# Recognizing a Mixed Hydrophobic and Charged Surface on MbtB

A surface that mixes exposed hydrocarbon with charge makes two demands of an antibody: nonpolar side chains need close cover, while polar groups need partners to replace the water they lose. The site considered here, on phenyloxazoline synthase MbtB from Nocardia, posed that problem. Its short helices and loops displayed methionines, a valine and a phenylalanine among lysines, arginines and an aspartate.

The target sequence, possibly a single domain of the enzyme: MSDRPNPDDLLRRLVGEAMGADAGALDSEANLMALGLDSVRVMKISGLLKREGIRLRFAEMMSEPTLGAWLRLTGTTASDAS

The starting antibody Fv: VH: QVQLVQSGAEVKKPGSSVKVSCKASGGISDIFLLSWVRQAPGQGLEWMGWILVSDGSTNYAQKFQGRVIITADESSNTAYMELNSLKSEDTAVYYCAKHSYVDDPDSGNRAVVFIDIWGQGTMVTVSS VL: DIVLTQTPLSLPVSLGDQASISCRSSQSPLESYGNLYAHWYLQKPGQSPKLLIYKTSDRYSGVPDRFSGSGSGTDFTLKISRVEAEDLGVYFCSQVPIGLNVTFGAGTKLELK

Predicted complex (target, then binder):
């Protein structure tokens, strides 16, 4: 098992699980709150990412609640530790 | 049912700091979000900020940004609120309060968040 | 920022009266991506606030059925069908928007004439 999952893959999986949908089918620039996501789920995703060493804070996620924005933020804060 | 038990009343001088504690008798690990709310004498309720207990992340009301620090210690089941650079207008009762949520089936099961349990309050008096 | 406007700010009653308290939200339903909700708290003299109603109309455990909440859009109402002495105090409406910043109304003092 790898020491750290790919941040993009983990984020896509967590969003897909929270939405009950395949993350690959989501428009990366669609507003996730408009699509049915709620703040408690966003808070849970943020917490799960932090447990895996990926910093994406609730306030950042809510400022632009799109999969694309979240992927860009994890890309800038993630490090290739392997 | 969780009970929130706060530290005792404090008298402070202007310019000092205060740190109020809030112990969760049922354990803090079951609390996902905990707020601090204050009430000046004869006034309404003023939300100060919250902490997401699982990761320690915080969100502060703009009025208190830079003066308030909210923390939680899972090992002692206790949350804290520290308010710095106290002024006489900071004289108030300070409450810790836990949130709960329910899913609303009429909204596609979106979560609805609210405060359900309050601590007993801690009076902080700031006087020269 | 959300502003919750409660009316009236003071509500003098006799015991046994019906009481009605309004809360209007400045939040747009479009910005909320769905229904808006209000929550209601009672603060009795010398006590901390206690939850009465959550999700607009749901009574919290132990709350008597003389309390009812209703609302739609941006307008919310708390009613007390028959005021008892234990109901005196200050009533606050509250919202927790999608950003989770908690907002309270200014309060309505329910007091004897």
């Amino acid at each position: 098992m790898s020491d750290r999952p790919n941040p993009d893959d983990l984020l896509r999986r967590l969003v897909g699980e929270a939405m009950g949908a395949d993350a690959g089918a989501l428009d990366s620039e669609a507003n996730l709150m408009a699509l049915g996501l709620d703040s408690v789920r966003v808070m849970k995703i943020s917490g799960l990412l932090k447990r895996e060493g990926i910093r994406l804070r609730f306030a950042e996620m809510m400022s632009e609640p799109t999969l694309g924005a979240w992927l860009r933020l994890t890309g800038t804060t993630a490090s290739d530790a392997s | 049912q969780v009970q929130l038990v706060q530290s005792g009343a404090e008298v402070k001088k202007p310019g000092s700091s205060v740190k109020v504690s809030c112990k969760a008798s049922g354990g803090i690990s079951d609390i996902f979000l905990l707020s601090w709310v204050r009430q000046a004498p004869g006034q309404g309720l003023e939300w100060m900020g919250w902490i997401l207990v699982s990761d320690g992340s915080t969100n502060y009301a703009q009025k208190f940004q830079g003066r308030v620090i909210i923390t939680a210690d899972e090992s002692s089941n206790t949350a804290y609120m520290e308010l710095n650079s106290l002024k006489s207008e900071d004289t108030a009762v300070y409450y810790c309060a836990k949130h709960s949520y329910v899913d609303d089936p009429d909204s596609g099961n979106r979560a609805v968040v609210f405060i359900d349990i309050w601590g007993q309050g801690t009076m902080v008096t700031v006087s020269s | 920022d959300i502003v919750l406007t409660q009316t009236p700010l003071s509500l003098p009653v006799s015991l046994g009266d019906q009481a009605s308290i309004s809360c209007r939200s400045s939040q747009s339903p479009l910005e909320s991506y769905g229904n808006l909700y209000a929550h209601w708290y009672l603060q009795k003299p010398g006590q901390s606030p206690k939850l009465l109603i959550y999700k607009t109309s749901d009574r919290y455990s132990g709350v008597p059925d003389r309390f009812s909440g209703s609302g739609s859009g941006t307008d919310f109402t708390l009613k007390i069908s028959r005021v008892e002495a234990e109901d005196l105090g200050v009533y606050f409406c509250s919202q927790v928007p999608i950003g989770l910043n908690v907002t309270f109304g200014a309060g309505t003092k329910l007091e004897l004439k």

Residues are numbered sequentially along each chain, without a standard antibody scheme. All structures and effects came from computing and comparing modelled interfaces, and none was measured. Each design was judged against the incumbent, the best design up to that point.

## 1. Heavy-chain R110S

The R110S substitution in CDR-H3 was predicted to be deleterious. Arg110 had donated a hydrogen bond to the backbone of target Met33 and lain against Gly36 and Asp38. Serine only grazed the latter two, apparently too short to reach the backbone. The starting design remained the incumbent.

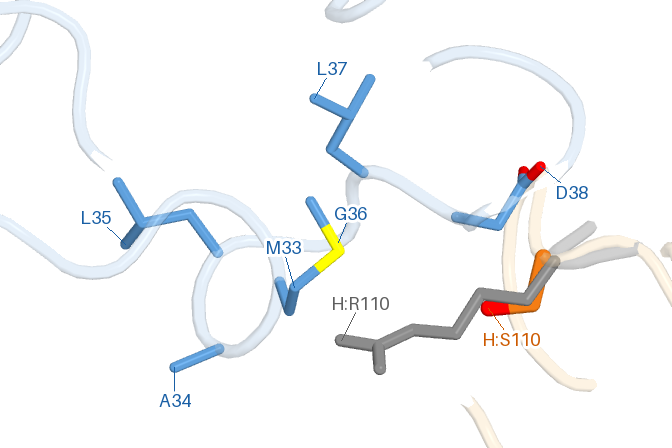
Heavy-chain R110S beside target Met33 to Asp38, with the old side chain gray, the new one orange and target residues blue. Throughout, dashed lines are the polar contacts of just the one model drawn; a bond that most other predictions lack is treated as absent in the text.

## 2. Light-chain I98H

In CDR-L3, I98H had a neutral predicted effect and was not kept. Ile98 had packed against target Met33 and Met62 while its backbone hydrogen-bonded to Ser39. Histidine gave up only the Met62 contact, which evidently mattered little.

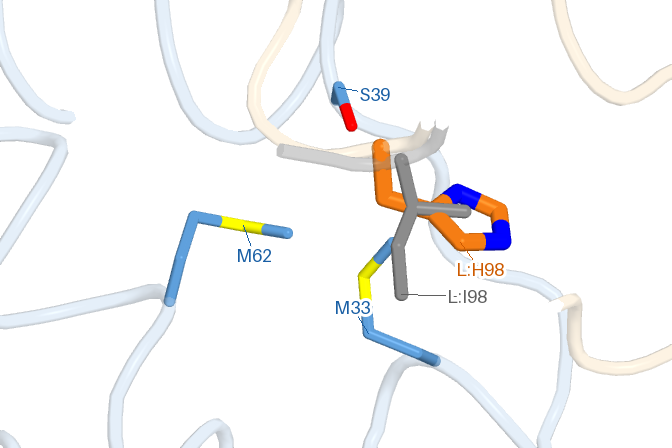
Light-chain I98H with target Met33, Ser39 and Met62.

## 3. Light-chain G99W

One position along, G99W was predicted to be beneficial, and this design became the incumbent. Glycine, lacking a side chain, had made only glancing contact with target Ser39, Phe58 and Met62. Tryptophan rested against Ala59, Met62 and Ser63. Its broad indole ring probably helped by covering helical surface that had been left exposed.

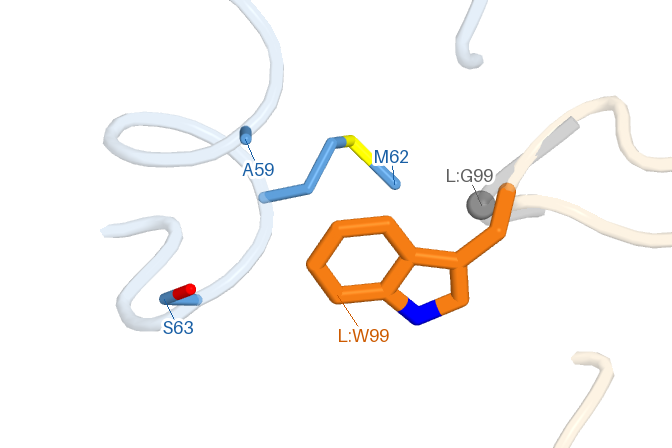
Light-chain G99W with target Ala59, Met62 and Ser63.

## 4. Heavy-chain R110P

A strongly deleterious effect was predicted for R110P, which was discarded. Proline packed against target Asp38 but lost arginine's contact with Gly36 and its hydrogen bond to the Met33 backbone. Like serine, it lacked both reach and positive charge, and its ring may also have strained the CDR-H3 backbone.

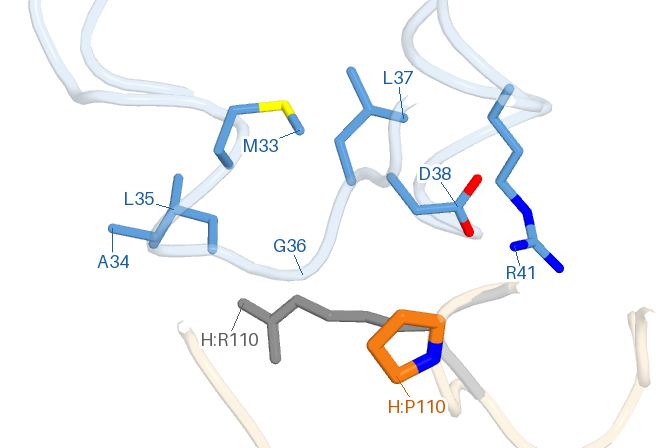
Heavy-chain R110P with target Met33 to Asp38 and Arg41.

## 5. Light-chain I98H with Trp99 present

Repeated beside light-chain Trp99, I98H was again predicted to be neutral, and isoleucine stayed. This time histidine preserved the packing on both target Met33 and Met62, as well as the backbone hydrogen bond to Ser39. A polar ring seemed to serve as well as a branched hydrocarbon.

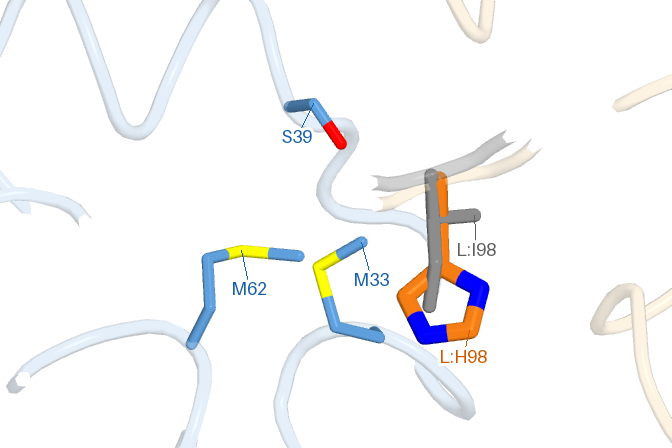
Light-chain I98H near target Met33, Ser39 and Met62.

## 6. Heavy-chain V113F

V113F, in CDR-H3, was predicted to be neutral and was set aside. Valine had scarcely reached target Val40, whereas phenylalanine packed against Val40 and Met43. However, heavy-chain Phe32 and Trp50 lost contact with Met43 as Ile31 gained it, and other CDR-H2 contacts shifted. The larger ring may have redistributed the packing without improving it.

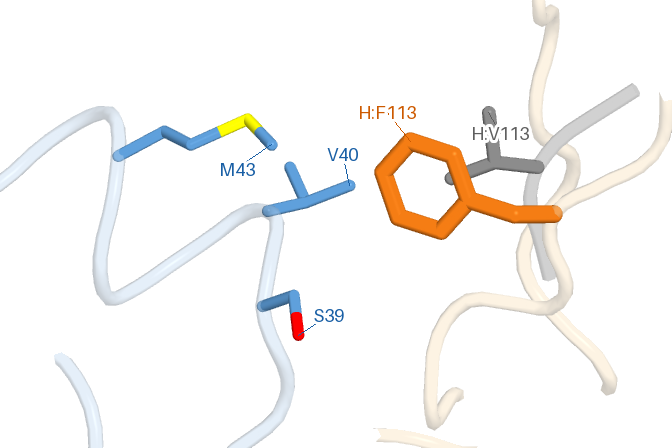
Heavy-chain V113F with target Ser39, Val40 and Met43.

## 7. Heavy-chain N109D

The prediction for N109D, also in CDR-H3, was neutral, leaving the incumbent in place. Asparagine and aspartate alike only brushed target Asp38 and Arg41. The new carboxylate formed no salt bridge, and any attraction to the arginine may have been offset by the nearby aspartate.

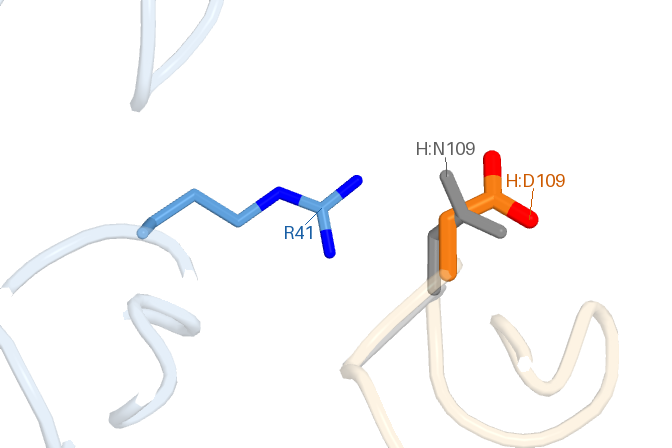
Heavy-chain N109D near target Arg41.

## 8. Light-chain W99M

Exchanging the indole for a thioether, W99M, was predicted to be neutral, so tryptophan was retained. Methionine kept the contact with target Met62 and traded Ala59 and Ser63 for Phe58. Position 99 thus appeared to need a sizeable hydrophobic side chain, though not necessarily an aromatic one.

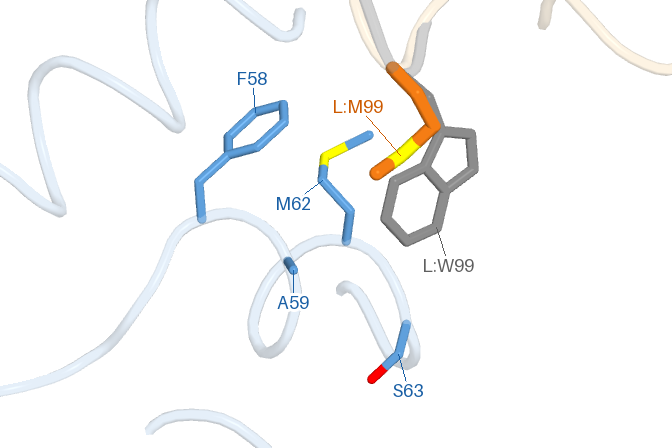
Light-chain W99M with target Phe58, Ala59, Met62 and Ser63.

## 9. Light-chain Y33R

In CDR-L1, Y33R proved deleterious in the prediction and was rejected. Tyrosine had hydrogen-bonded to target Asn31 and packed against Asn31, Met33 and Ala34. Arginine merely skimmed Met33, Ala34 and Gly36, and its charge was presumably a poor match for this uncharged patch. The disturbance spread: CDR-H2 contacts shifted, and heavy-chain Arg110 lost its hydrogen bond to the target backbone.

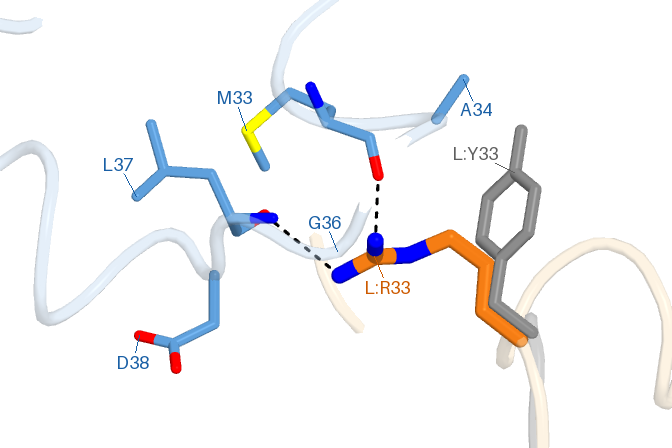
Light-chain Y33R near target Met33, Ala34 and Gly36 to Asp38, with the old binder superposed on the new pose.

## 10. Light-chain W99P

W99P was predicted to be deleterious, and tryptophan again stayed. Of the three target residues that the indole had covered, proline reached only Met62. Neighboring light-chain Ile98 also lost its backbone hydrogen bond to target Ser39 and its contact with Met62, suggesting that proline both covered less surface and distorted the loop.

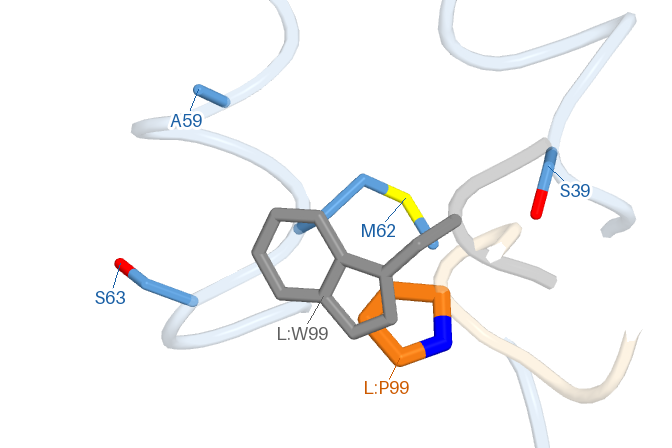
Light-chain W99P with target Ser39, Ala59, Met62 and Ser63.

## 11. Light-chain Y33M

The Y33M substitution was predicted to be deleterious and went no further. The new methionine still packed against target Met33 and Ala34, but lost both the contact and the hydrogen bond with Asn31. Elsewhere, CDR-H2 contacts rearranged and heavy-chain Tyr101 lost its hydrogen bond to target Lys44. Taken with Y33R, this suggested that the site favored tyrosine's combination of a flat ring and a hydroxyl.

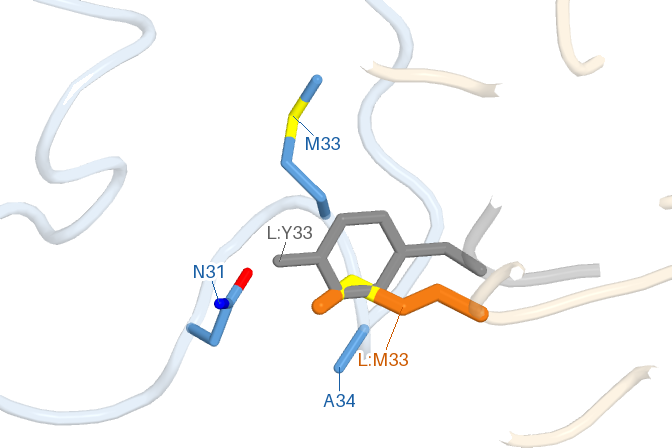
Light-chain Y33M with target Asn31, Met33 and Ala34.

## 12. Light-chain I98P

For I98P the predicted effect was neutral, and the incumbent stood. Proline gave up the packing on target Met33 and Met62, and a few neighboring contacts lapsed, yet the backbone hydrogen bond to Ser39 survived. Since proline has no amide hydrogen, that bond presumably used the carbonyl. The main chain seemed to matter more here than the side chain.

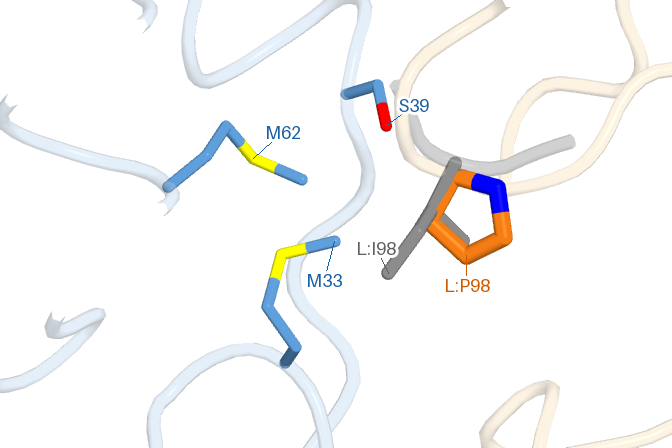
Light-chain I98P with target Met33, Ser39 and Met62.

## 13. Heavy-chain Y101R

Y101R, in CDR-H3, was predicted to be severely deleterious and was dropped. Tyrosine had packed on target Val40 and hydrogen-bonded to Lys44; arginine kept only the packing. Heavy-chain Asp103 also lost its salt bridge to target Arg41, and heavy-chain Asp55 its contact with Lys50. Repulsion was a likely cause, since the substitution brought a cation close to the target's Arg41 and Lys44.

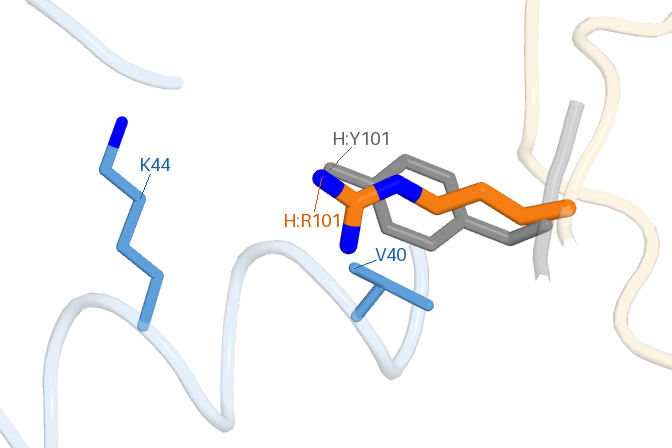
Heavy-chain Y101R with target Val40 and Lys44.

## 14. Heavy-chain Y101N

At the same position, Y101N was predicted to be neutral and was not adopted. Asparagine also kept target Val40 and lost the bond to Lys44, while heavy-chain Asn109 gained a backbone hydrogen bond to target Arg41. The Lys44 bond therefore looked replaceable, which pointed to charge or length as arginine's liability.

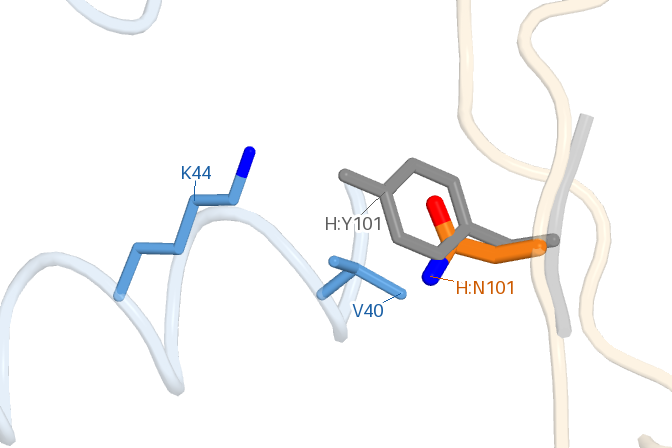
Heavy-chain Y101N with target Val40 and Lys44.

## 15. Heavy-chain S29D

A beneficial effect was predicted for S29D, in CDR-H1, making this design the incumbent. Neither serine nor aspartate touched the target consistently. Heavy-chain Ile31 gained packing on target Met43 and Lys44, and Leu52 on Phe58, while heavy-chain Phe32 and Trp50 left Met43 and Asp55 lost its packing on Lys50. Similar shifts had accompanied the neutral V113F, so the contacts did not clearly explain the gain. Loop reshaping or longer-range attraction to the target's lysines may have contributed.

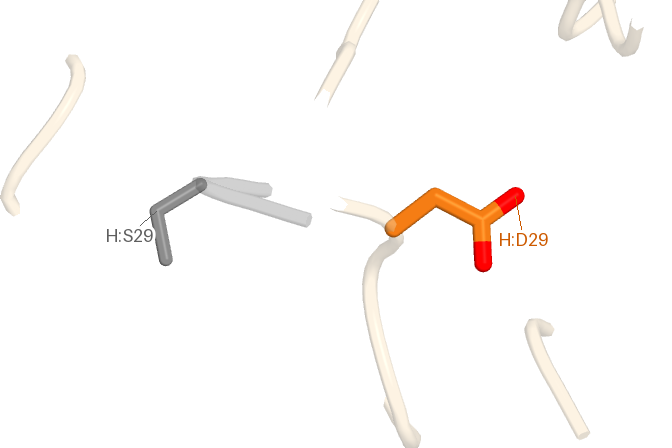
Heavy-chain S29D, with the old binder superposed on the new pose and no target residue near enough to draw.

## 16. Light-chain I98Q

I98Q was predicted to be neutral, and isoleucine remained. Glutamine kept the packing on target Met33, added contact with Asp38, and hydrogen-bonded to both the backbone and side chain of Ser39. These interactions may only have repaid the cost of stripping water from its amide.

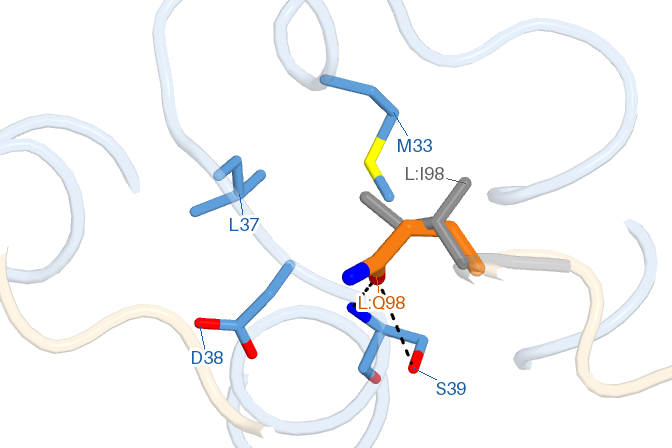
Light-chain I98Q with target Met33, Leu37, Asp38 and Ser39.

## 17. Heavy-chain A111L

In CDR-H3, A111L gave a neutral prediction and was not carried forward. Leucine preserved alanine's backbone hydrogen bond to target Asp38 and its packing on Asp38 and Val40, and also reached Arg41. That arginine gained a backbone hydrogen bond from heavy-chain Asn109 but lost its salt bridge to heavy-chain Asp103, apparently an even exchange.

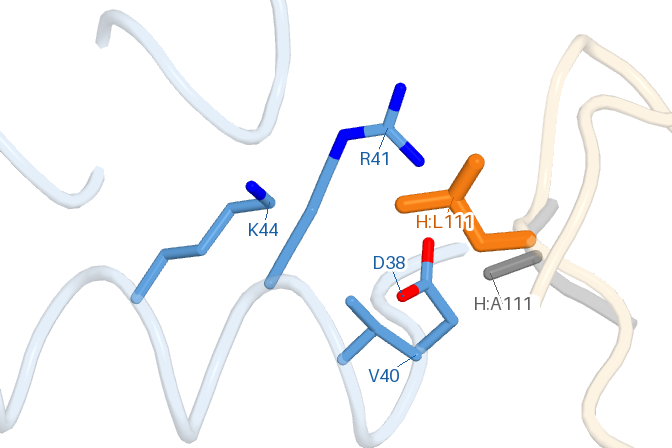
Heavy-chain A111L with target Asp38, Val40, Arg41 and Lys44.

## What the site favored

The best design was design 15, which combined light-chain G99W with heavy-chain S29D. Its interface was modelled with confidence and was predicted to be far better than that of the starting antibody.

Its sequence: VH: QVQLVQSGAEVKKPGSSVKVSCKASGGIDDIFLLSWVRQAPGQGLEWMGWILVSDGSTNYAQKFQGRVIITADESSNTAYMELNSLKSEDTAVYYCAKHSYVDDPDSGNRAVVFIDIWGQGTMVTVSS VL: DIVLTQTPLSLPVSLGDQASISCRSSQSPLESYGNLYAHWYLQKPGQSPKLLIYKTSDRYSGVPDRFSGSGSGTDFTLKISRVEAEDLGVYFCSQVPIWLNVTFGAGTKLELK

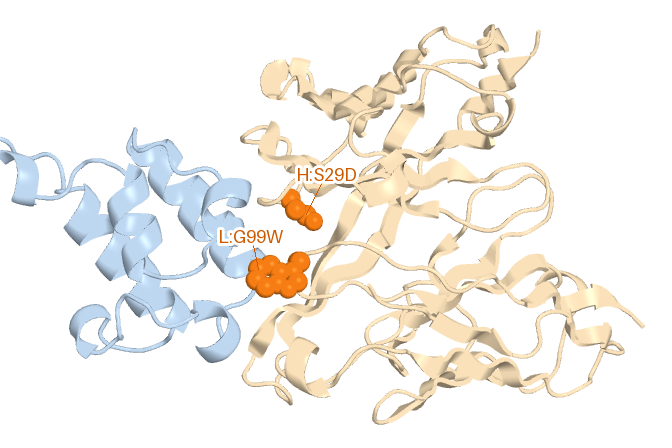
The final complex, with the target pale blue, the binder pale orange and the side chains that differ from the start as orange spheres.

Across the target's nonpolar surface, the predictions favored a large hydrophobic residue, tryptophan or methionine, at light-chain 99 over target Met62. Heavy-chain Ile31, Trp50 and Leu52 and light-chain Leu100 covered target Met43 and Phe58 between them, although none was varied. At the target segment from Asn31 to Asp38, the preferred residues paired packing with hydrogen bonding: tyrosine at light-chain 33 and arginine at heavy-chain 110. Light-chain 98 and heavy-chain 111 contributed backbone hydrogen bonds and tolerated every side chain tried.

The target's basic residues appeared to suit acidic or uncharged partners. In the final model, heavy-chain Asp30, Glu74 and Asp103 formed salt bridges with target Lys44, Lys50 and Arg41, respectively. Aspartate was favored at heavy-chain 29 despite making no steady contact, and tyrosine or asparagine served at heavy-chain 101.

The predictions argued against arginine at heavy-chain 101, serine or proline at heavy-chain 110, proline at light-chain 99, and arginine or methionine at light-chain 33. Extra bulk brought no predicted gain where it merely displaced existing contacts.